# Changing a minibinder against a VapC toxin

The target is a bacterial VapC family toxin from a type II toxin-antitoxin system.

Target sequence: MSLEFVLDASVTVAWLFQDETASSTDALLDELNQDGRAVVAMHWALEVSNTLLMAERRRRSSAAESAHFLGILGALPIETDQETASNAGTTALALARSHDLTLYDSAYLELAMRRNLPLATLDKDLRAAARKTGVQCLPAKL

Starting binder sequence: IPYSPESMMAAYRALRSVSDDGADGGATPVSRRLKRMLKMVLFRIYRIYAADRGLPLQYTTADELFDSLVEGGLEDELRRLLEADKARRQ

Backbone model:
């Protein structure tokens, strides 16, 4: 059965920058490359691009490498949700207050709840909030 | 967006760029991960392009496509698909 999940920036950039042999974040990339699908919040592209920009400024990667990575993401089945902005001041804000999250993080949780999808994130605070609200986290173990 | 000749060739050029710069002595963790991801994505584009057009694949796994290719072999396979698509439409 194909996997569908909400994808945050932390998992996304880990595909490029995480230094390990076999990781469960790579398994999510493999799913997208097969039959899986991902949904992202409207600000995901800005977060990913900002991480790439900071890595360039720290000389961790080059502008050419950033462009290649963005091209890879464009070829994967990643859908941008169109309701992030309209839920920002209501459900997302309430979640941010309740779970002491940034609004950018709570927007991913709101999306996962609204779509009834698991949430792929490496952020420990966001994972804790997801568990409290009944949202499954991916990967299951960090 | 679409699984097109342009997107296949763009992925191919990106893979060549990362591979040529990163000869064994110059490879970084970032460049190694990009190379792996570009291979996966290029094979995905290749597979979907052919499936959408009812064209047969010469290679059915990523390993088959990439393990036995000499320089130019991958480009030749992609060109073969484009020519087969053109002939099918005529």
């Amino acid at each position: 059965m194909s996997l569908e999940f909400v994808l945050d920036a932390s998992v996304t950039v880990a595909w490029l920058f995480q230094d390990e042999t076999a990781s469960s974040t790579d398994a999510l990339l493999d799913e997208l490359n097969q039959d899986g699908r991902a949904v992202v919040a409207m600000h995901w592209a800005l977060e990913v691009s900002n991480t790439l920009l900071m890595a360039e400024r720290r000389r961790r990667s080059s502008a050419a490498e950033s462009a290649h990575f963005l091209g890879i993401l464009g070829a994967l089945p990643i859908e941008t949700d169109q309701e992030t902005a309209s839920n920002a001041g209501t459900t997302a804000l309430a979640l941010a207050r309740s779970h002491d999250l940034t609004l950018y993080d709570s927007a991913y949780l709101e999306l996962a709840m609204r779509r009834n999808l698991p949430l792929a994130t490496l952020d420990k605070d966001l994972r804790a909030a997801a568990r409290k609200t009944g949202v499954q986290c991916l990967p299951a173990k960090l | 967006i679409p699984y097109s000749p342009e997107s296949m060739m763009a992925a191919y050029r990106a893979l060549r760029s990362v591979s040529d710069d990163g000869a064994d002595g110059g490879a970084t963790p970032v460049s190694r991960r990009l190379k792996r991801m570009l291979k996966m994505v290029l094979f995905r584009i290749y597979r979907i392009y052919a499936a959408d057009r009812g064209l047969p694949l010469q290679y059915t796994t990523a390993d088959e496509l990439f393990d036995s290719l000499v320089e130019g072999g991958l480009e030749d396979e992609l060109r073969r698909l484009l020519e087969a698509d053109k002939a099918r439409r005529q």

All structures and binding outcomes here come from computation rather than experiment.

## A23S/V30E/R36M/M40K

In binder helix 2, Val30 touches target Leu16, Phe17 and Glu65, Arg36 pairs with target Asp30, and Met40 meets target Asp30 and Asn33. Binder loop residue Ala23 has no steady partner.

With these changes, binding would probably be compromised, so the starting design remains the running best. Binder Glu30 forms a salt bridge with target Arg60, and Lys40 takes over the bridge to target Asp30. Placing a carboxylate beside hydrophobic side chains may cost more than its bridge repays.

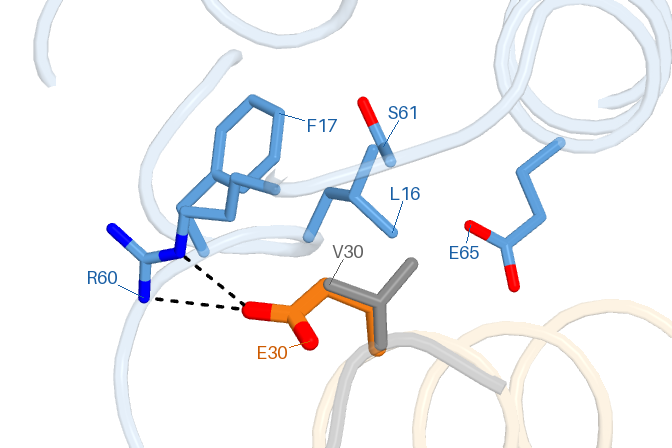
V30E, with the old side chain gray, the new one orange, and target Leu16, Phe17, Arg60 and Glu65 blue. Only one of the repeated predictions is pictured each time, with dashes for its possible hydrogen bonds; the text counts only contacts that most of the models share.

## A11H/V30L/M40K

This mutant revisits binder Val30, beside target Leu16, and Met40, beside target Asp30. It also replaces Ala11 in helix 1, which has no steady contact.

Predicted affinity rises sharply, and all three changes carry forward. Binder His11 touches target Ala67 and hydrogen bonds to His68, Leu30 extends to target Ser61, and Lys40 pairs with target Asp30. Since the previous mutant also has M40K, the histidine's bond and leucine's fuller packing are likelier explanations, though neither is isolated.

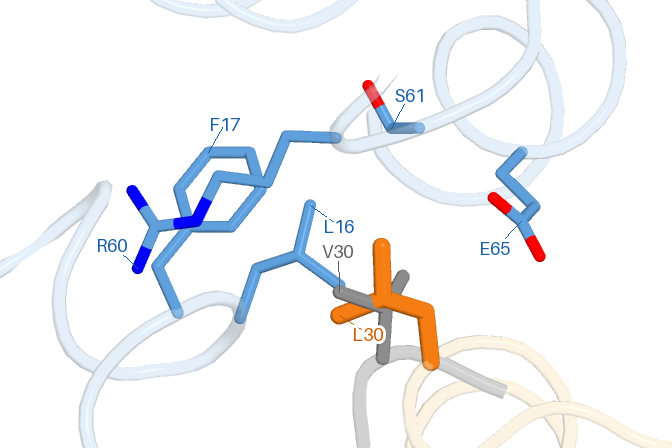
V30L beside target Leu16, Phe17, Ser61 and Glu65.

## R33D/L34I/R36K/R44W

Along binder helix 2, Arg33 engages target Trp15, Leu16 and Asp26, while Leu34 nestles among target Leu16, Glu65, His68 and Phe69. Binder Arg36 is now free, and Arg44 meets target Leu32, Asn33 and Pro77.

Computed binding comes out far weaker than for the running best. The mutant cannot be placed reliably, so repulsion between binder Asp33 and target Asp26 is only a guess.

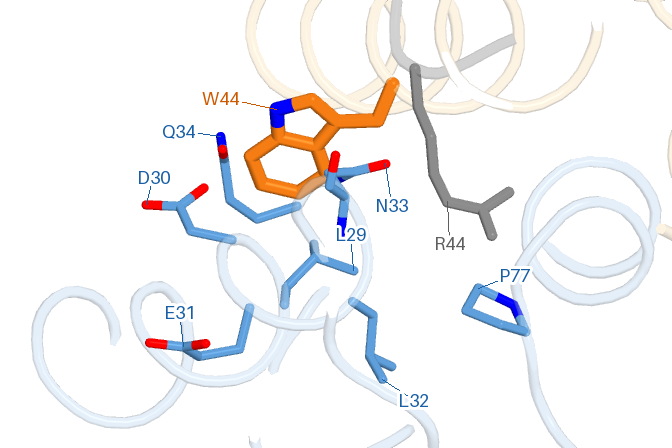
R44W laid onto the earlier design's pose, near target Leu32, Asn33 and Pro77.

## Y3Q/A14Y/K40T/V41L

Tyr3, in the binder's N-terminal loop, covers target Gly74 and Ala75, and Ala14 grazes target His68. Binder Lys40 pairs with target Asp30, and Val41 touches target Ala75 and Leu76.

My read is a probable large loss in affinity. Binder Tyr14 reaches target His68 and Leu41 meets target Ile72, but Gln3 shifts to target Gly71 and Thr40 cannot form the salt bridge. Losing both the aromatic cover and the charge pair plausibly outweighs the added packing.

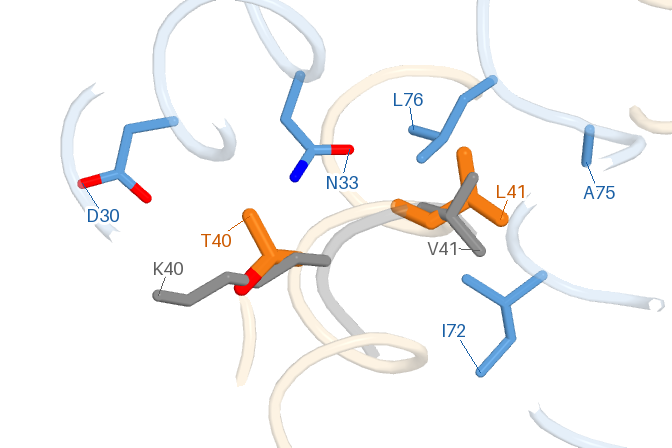
V41L and K40T with target Asp30, Asn33, Ile72 and Ala75.

## L30F/R33S/L34H

Binder Leu30, Arg33 and Leu34 all lean on target Leu16, and the arginine also pairs with target Asp26.

The mutant is predicted to bind much less avidly. Its Phe30 loses target Phe17, His34 loses target Leu16 and His68, and Ser33 bonds to the target backbone but has no salt bridge. A polar histidine probably suits this hydrophobic patch less well than Leu34 does.

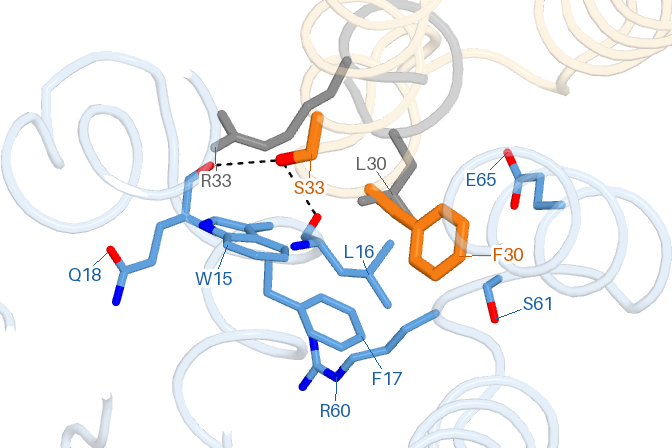
L30F and R33S beside target Trp15, Leu16, Phe17 and Gln18.

## R33K/L34I/M37T/L38A

Binder Arg33 and Leu34 adjoin target Leu16. A helical turn later, Met37 touches target Leu29, Phe69 and Ile72, and Leu38 also meets Ile72.

Against the running best, this mutant is expected to lose heavily on binding. No trustworthy pose emerges to explain why, but shortening binder residues 37 and 38 likely strips hydrophobic surface from the middle of the interface.

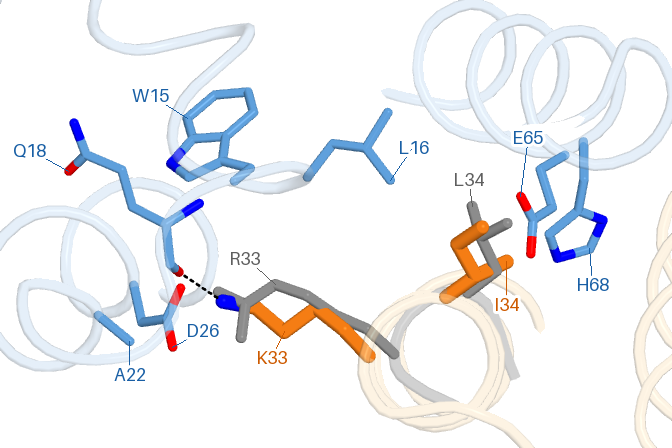
R33K and L34I with target Trp15, Leu16, Asp26 and His68.

## Y3H/S31A/L38K/R47W

Binder Tyr3 lies over target Gly74 and Ala75. In helix 2, Ser31 brushes target Glu65, Leu38 meets target Ile72, and Arg47 bonds to the backbone of target Asn33.

These changes would probably compromise binding severely. Binder His3, Ala31 and Trp47 find no steady partners, and Lys38 only skims the surface. Binder Ile1 also loses target Trp44, Leu70 and Gly74. A loosened N-terminus and a charge beside Ile72 are both plausible causes.

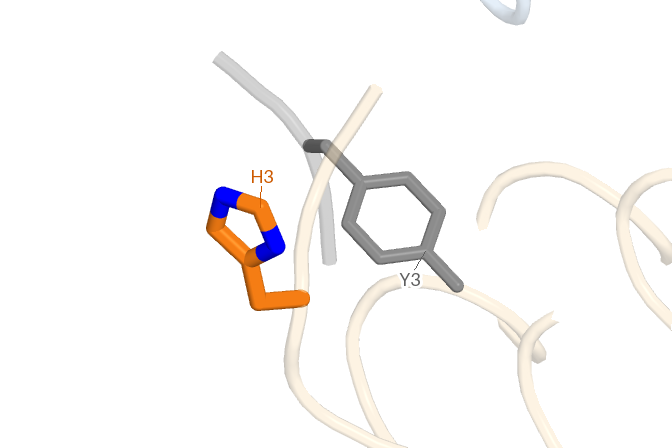
Y3H, with the old binder laid onto the new pose and no target residue close enough to draw.

## L30F/R33W/R89M

Binder Leu30 sits against target Leu16 and Phe17, and Arg33 pairs with target Asp26. Arg89, in binder helix 4, bonds to the backbone of target Gly74 and Ala75.

Modelled affinity falls steeply. Binder Phe30 and Trp33 both reach target Phe69, but the pose shifts, Met89 has no steady contact, and the binder's Ile1 and Tyr3 lose packing. Accommodating bulky rings at one end may pull the other end away.

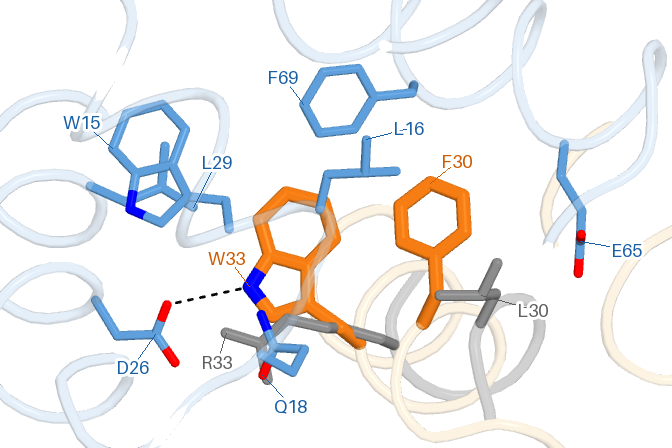
R33W and L30F among target Trp15, Leu16, Asp26 and Phe69.

## M8S/L30Y/L38I

Met8, in binder helix 1, lightly contacts target Gly71 and Ala75. Binder Leu30 fits among target Leu16, Phe17, Ser61 and Glu65, while Leu38 meets target Ile72.

Predicted binding comes out much weaker than for the running best. Binder Ser8 loses its light contacts and Arg33 stops packing against target Trp15, yet Tyr30 adds a hydrogen bond to target Arg60 and Ile38 still touches Ile72. The contacts do not explain so large a loss.

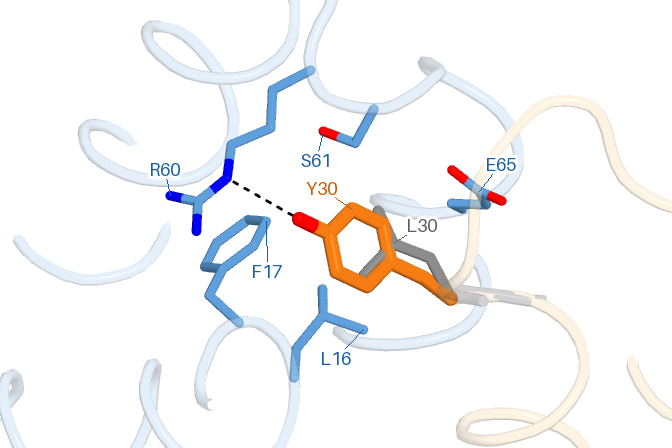
L30Y beside target Leu16, Phe17, Arg60 and Glu65.

## Y3F/G26S/R33H/D85Y

Binder Tyr3 covers target Gly74 and Ala75, and Arg33 engages target Trp15, Leu16 and Asp26. The binder's Gly26, in a loop, and Asp85, in helix 4, have no steady partners.

This reads as a probable gain in affinity, and all four changes enter the running best. Binder Phe3 keeps the tyrosine's contacts, Ser26 stays free, and His33 retains the backbone bond to target Trp15 without the salt bridge. Binder Tyr85 rests on target Ala75 and bonds to its backbone, replacing Arg89 there. That ring may supply the gain, although no mutant tests it alone.

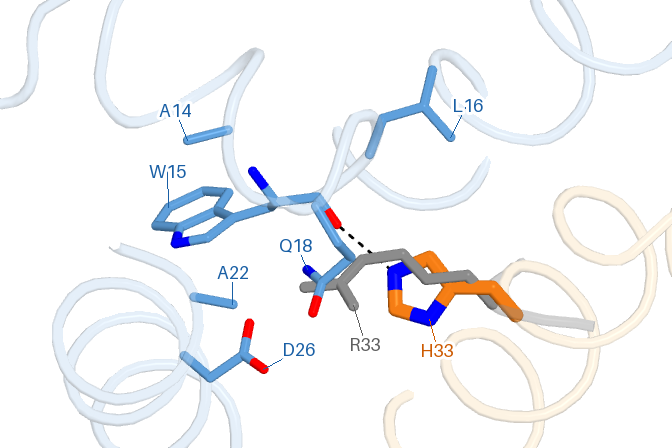
R33H near target Trp15, Leu16, Gln18 and Asp26.

## R44F/R47K/R89K

Binder Arg44, Arg47 and Arg89 hydrogen bond to the target backbone at Leu32, Asn33 and Gly74, respectively.

The mutant is expected to bind about as before, and the running best stays. Its Phe44 lies against target Asn33, Gln34 and Pro77, while both lysines make only glancing contact. These arginine bonds may contribute little, or the new packing may offset their loss.

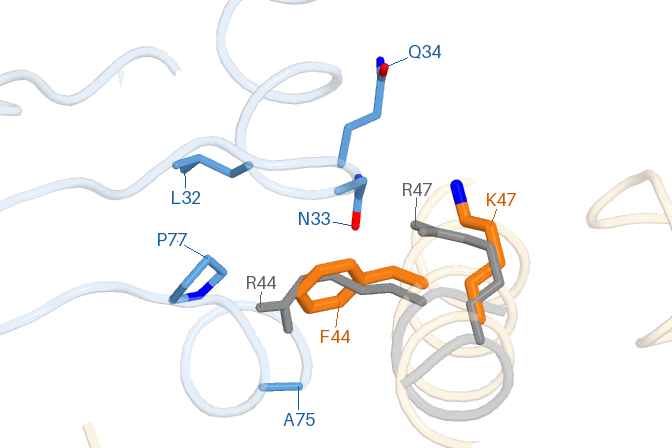
R44F and R47K with target Leu32, Asn33, Gln34 and Pro77.

## I1V/L15F/R44Q/Y85A

Binder Ile1 tucks among target Trp44, Leu70, Leu73 and Gly74, and Leu15 in helix 1 touches target His68. Binder Arg44 and Tyr85 bond to the target backbone at Leu32 and Ala75.

Against the running best, this mutant likely loses on binding by a wide margin. Its Phe15 keeps the contact with His68 and Gln44 keeps the backbone bond, but Val1 hardly reaches the target and Ala85 lets go. The shortened side chains at 1 and 85 are the likeliest causes.

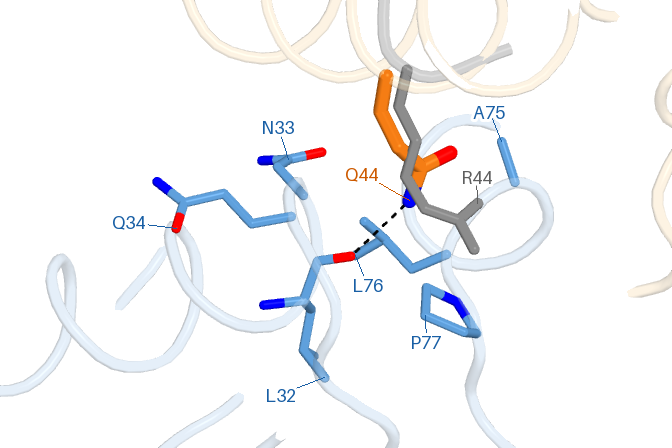
R44Q beside target Leu32, Asn33 and Pro77.

## H33Q/R44A/R47Q

Binder His33, Arg44 and Arg47 bond to the backbone of target Trp15, Leu32 and Asn33, respectively.

These changes would probably leave binding much the same, and they are not carried forward. Binder Gln33 reproduces the histidine's contacts, Ala44 touches only target Asn33, and Gln47 is free. This strengthens the inference that both arginines are dispensable.

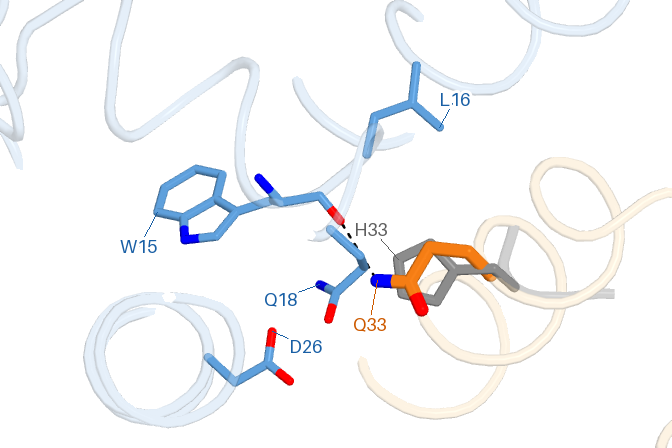
H33Q with target Trp15, Leu16, Gln18 and Asp26.

## F3L/L15A/L38R/K40N

Binder Phe3 covers target Gly74 and Ala75, Leu15 meets target His68, Leu38 now just brushes target Ile72, and Lys40 pairs with target Asp30.

Computed affinity drops far below that of the running best. Binder Arg38 gains a hydrogen bond to target His68, but Leu3 and Ala15 disengage, Asn40 lacks the salt bridge, and Ile1 loses packing. The ring at binder position 3 may help seat the whole N-terminus.

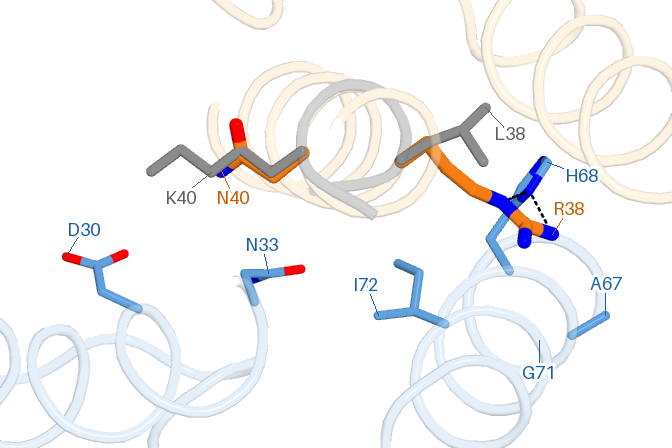
L38R and K40N near target Asp30, Asn33, His68 and Ile72.

## I1S/H11Y/L38Y/Y85F

Binder Ile1 occupies the patch around target Trp44, and His11 bonds to target Ala67 and His68. Binder Leu38 grazes target Ile72, and Tyr85 bonds to target Ala75.

Modelled binding comes out far weaker. All the new rings touch the target, but binder Tyr11 lacks the bond to His68, Phe85 has no hydroxyl to offer Ala75, and Ser1 leaves the hydrophobic patch. Added aromatic surface apparently cannot make up for these losses.

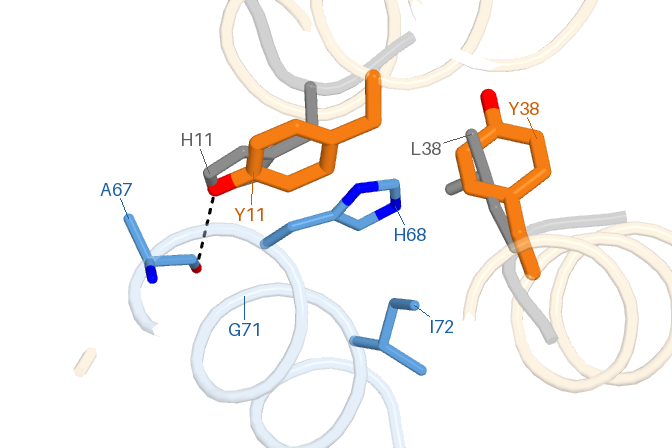
H11Y and L38Y beside target Ala67, His68, Gly71 and Ile72.

## I1T/L34K/R89K

Binder Ile1 contacts target Trp44 and nearby leucines, Leu34 lies among target Leu16, Glu65, His68 and Phe69, and Arg89 bonds to target Gly74.

My read is that affinity probably suffers greatly. Binder Lys89 keeps the backbone bond, but Thr1 detaches and Lys34 loses target Leu16. Since R89K appears earlier without evident harm, polarity at binder positions 1 and 34 is the stronger suspect.

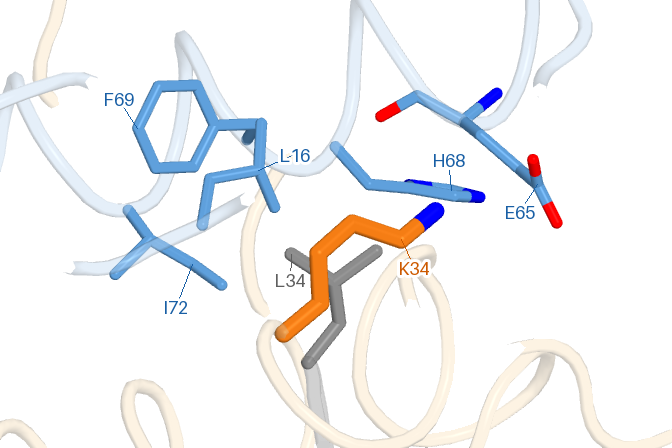
L34K among target Leu16, Glu65, His68 and Phe69.

## I1M/L38S/R44H

Binder Ile1 sits against target Trp44, Leu70, Leu73 and Gly74, Leu38 skims target Ile72, and Arg44 meets target Leu32, Asn33 and Pro77.

The mutant is predicted to bind far less avidly. Its Met1 still reaches the patch, Ser38 bonds to target His68, and His44 bonds to the backbone of target Asn33 and Gln34. However, binder His11 loses its bonds to target Ala67 and His68. The serine may disturb that arrangement while also removing hydrophobic bulk.

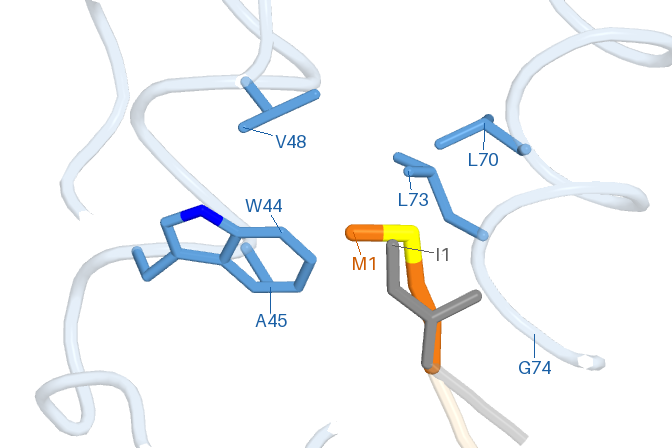
I1M with target Trp44, Ala45, Leu70 and Leu73.

## The overall best and what this target wants

The overall best combines A11H/V30L/M40K with Y3F/G26S/R33H/D85Y. It has a confidently modelled interface and is predicted to bind far better than the starting design.

Final binder sequence: IPFSPESMMAHYRALRSVSDDGADGSATPLSRHLKRMLKKVLFRIYRIYAADRGLPLQYTTADELFDSLVEGGLEDELRRLLEAYKARRQ

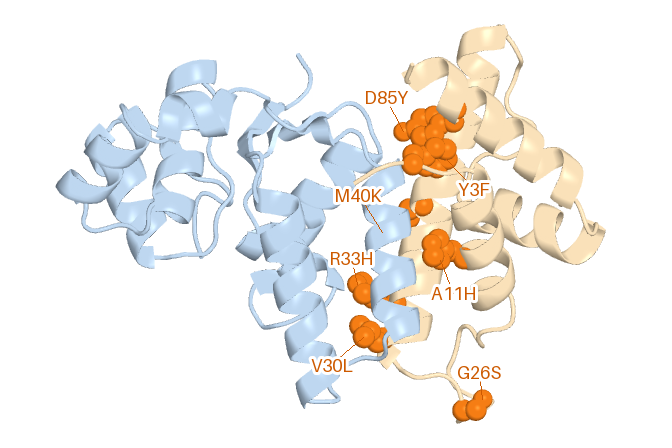
The final complex, with the target pale blue, the binder pale orange, and side chains that differ from the start as orange spheres.

The predictions favor aliphatic side chains along binder helix 2: Leu30 and Leu34 around target Leu16, Met37 and Leu38 near target Ile72, and Val41 against target Ala75 and Leu76. They also favor a seated N-terminus, with Ile1 against target Trp44 and a phenylalanine or tyrosine at position 3 over target Gly74 and Ala75.

Around this core, the favored polar contacts are binder His11 with target Ala67 and His68, Lys40 with target Asp30, and Tyr85 with the backbone of target Ala75. Histidine or glutamine at binder position 33 serves the backbone of target Trp15, while binder positions 44 and 47 appear more permissive.

Because every mutant combines changes, advice on any single position remains an inference. With that caution, the predictions favor avoiding charged or aromatic residues at binder position 30, smaller or polar residues at position 1, and replacements for Leu34 or Leu38, even when the substitute offers a new hydrogen bond.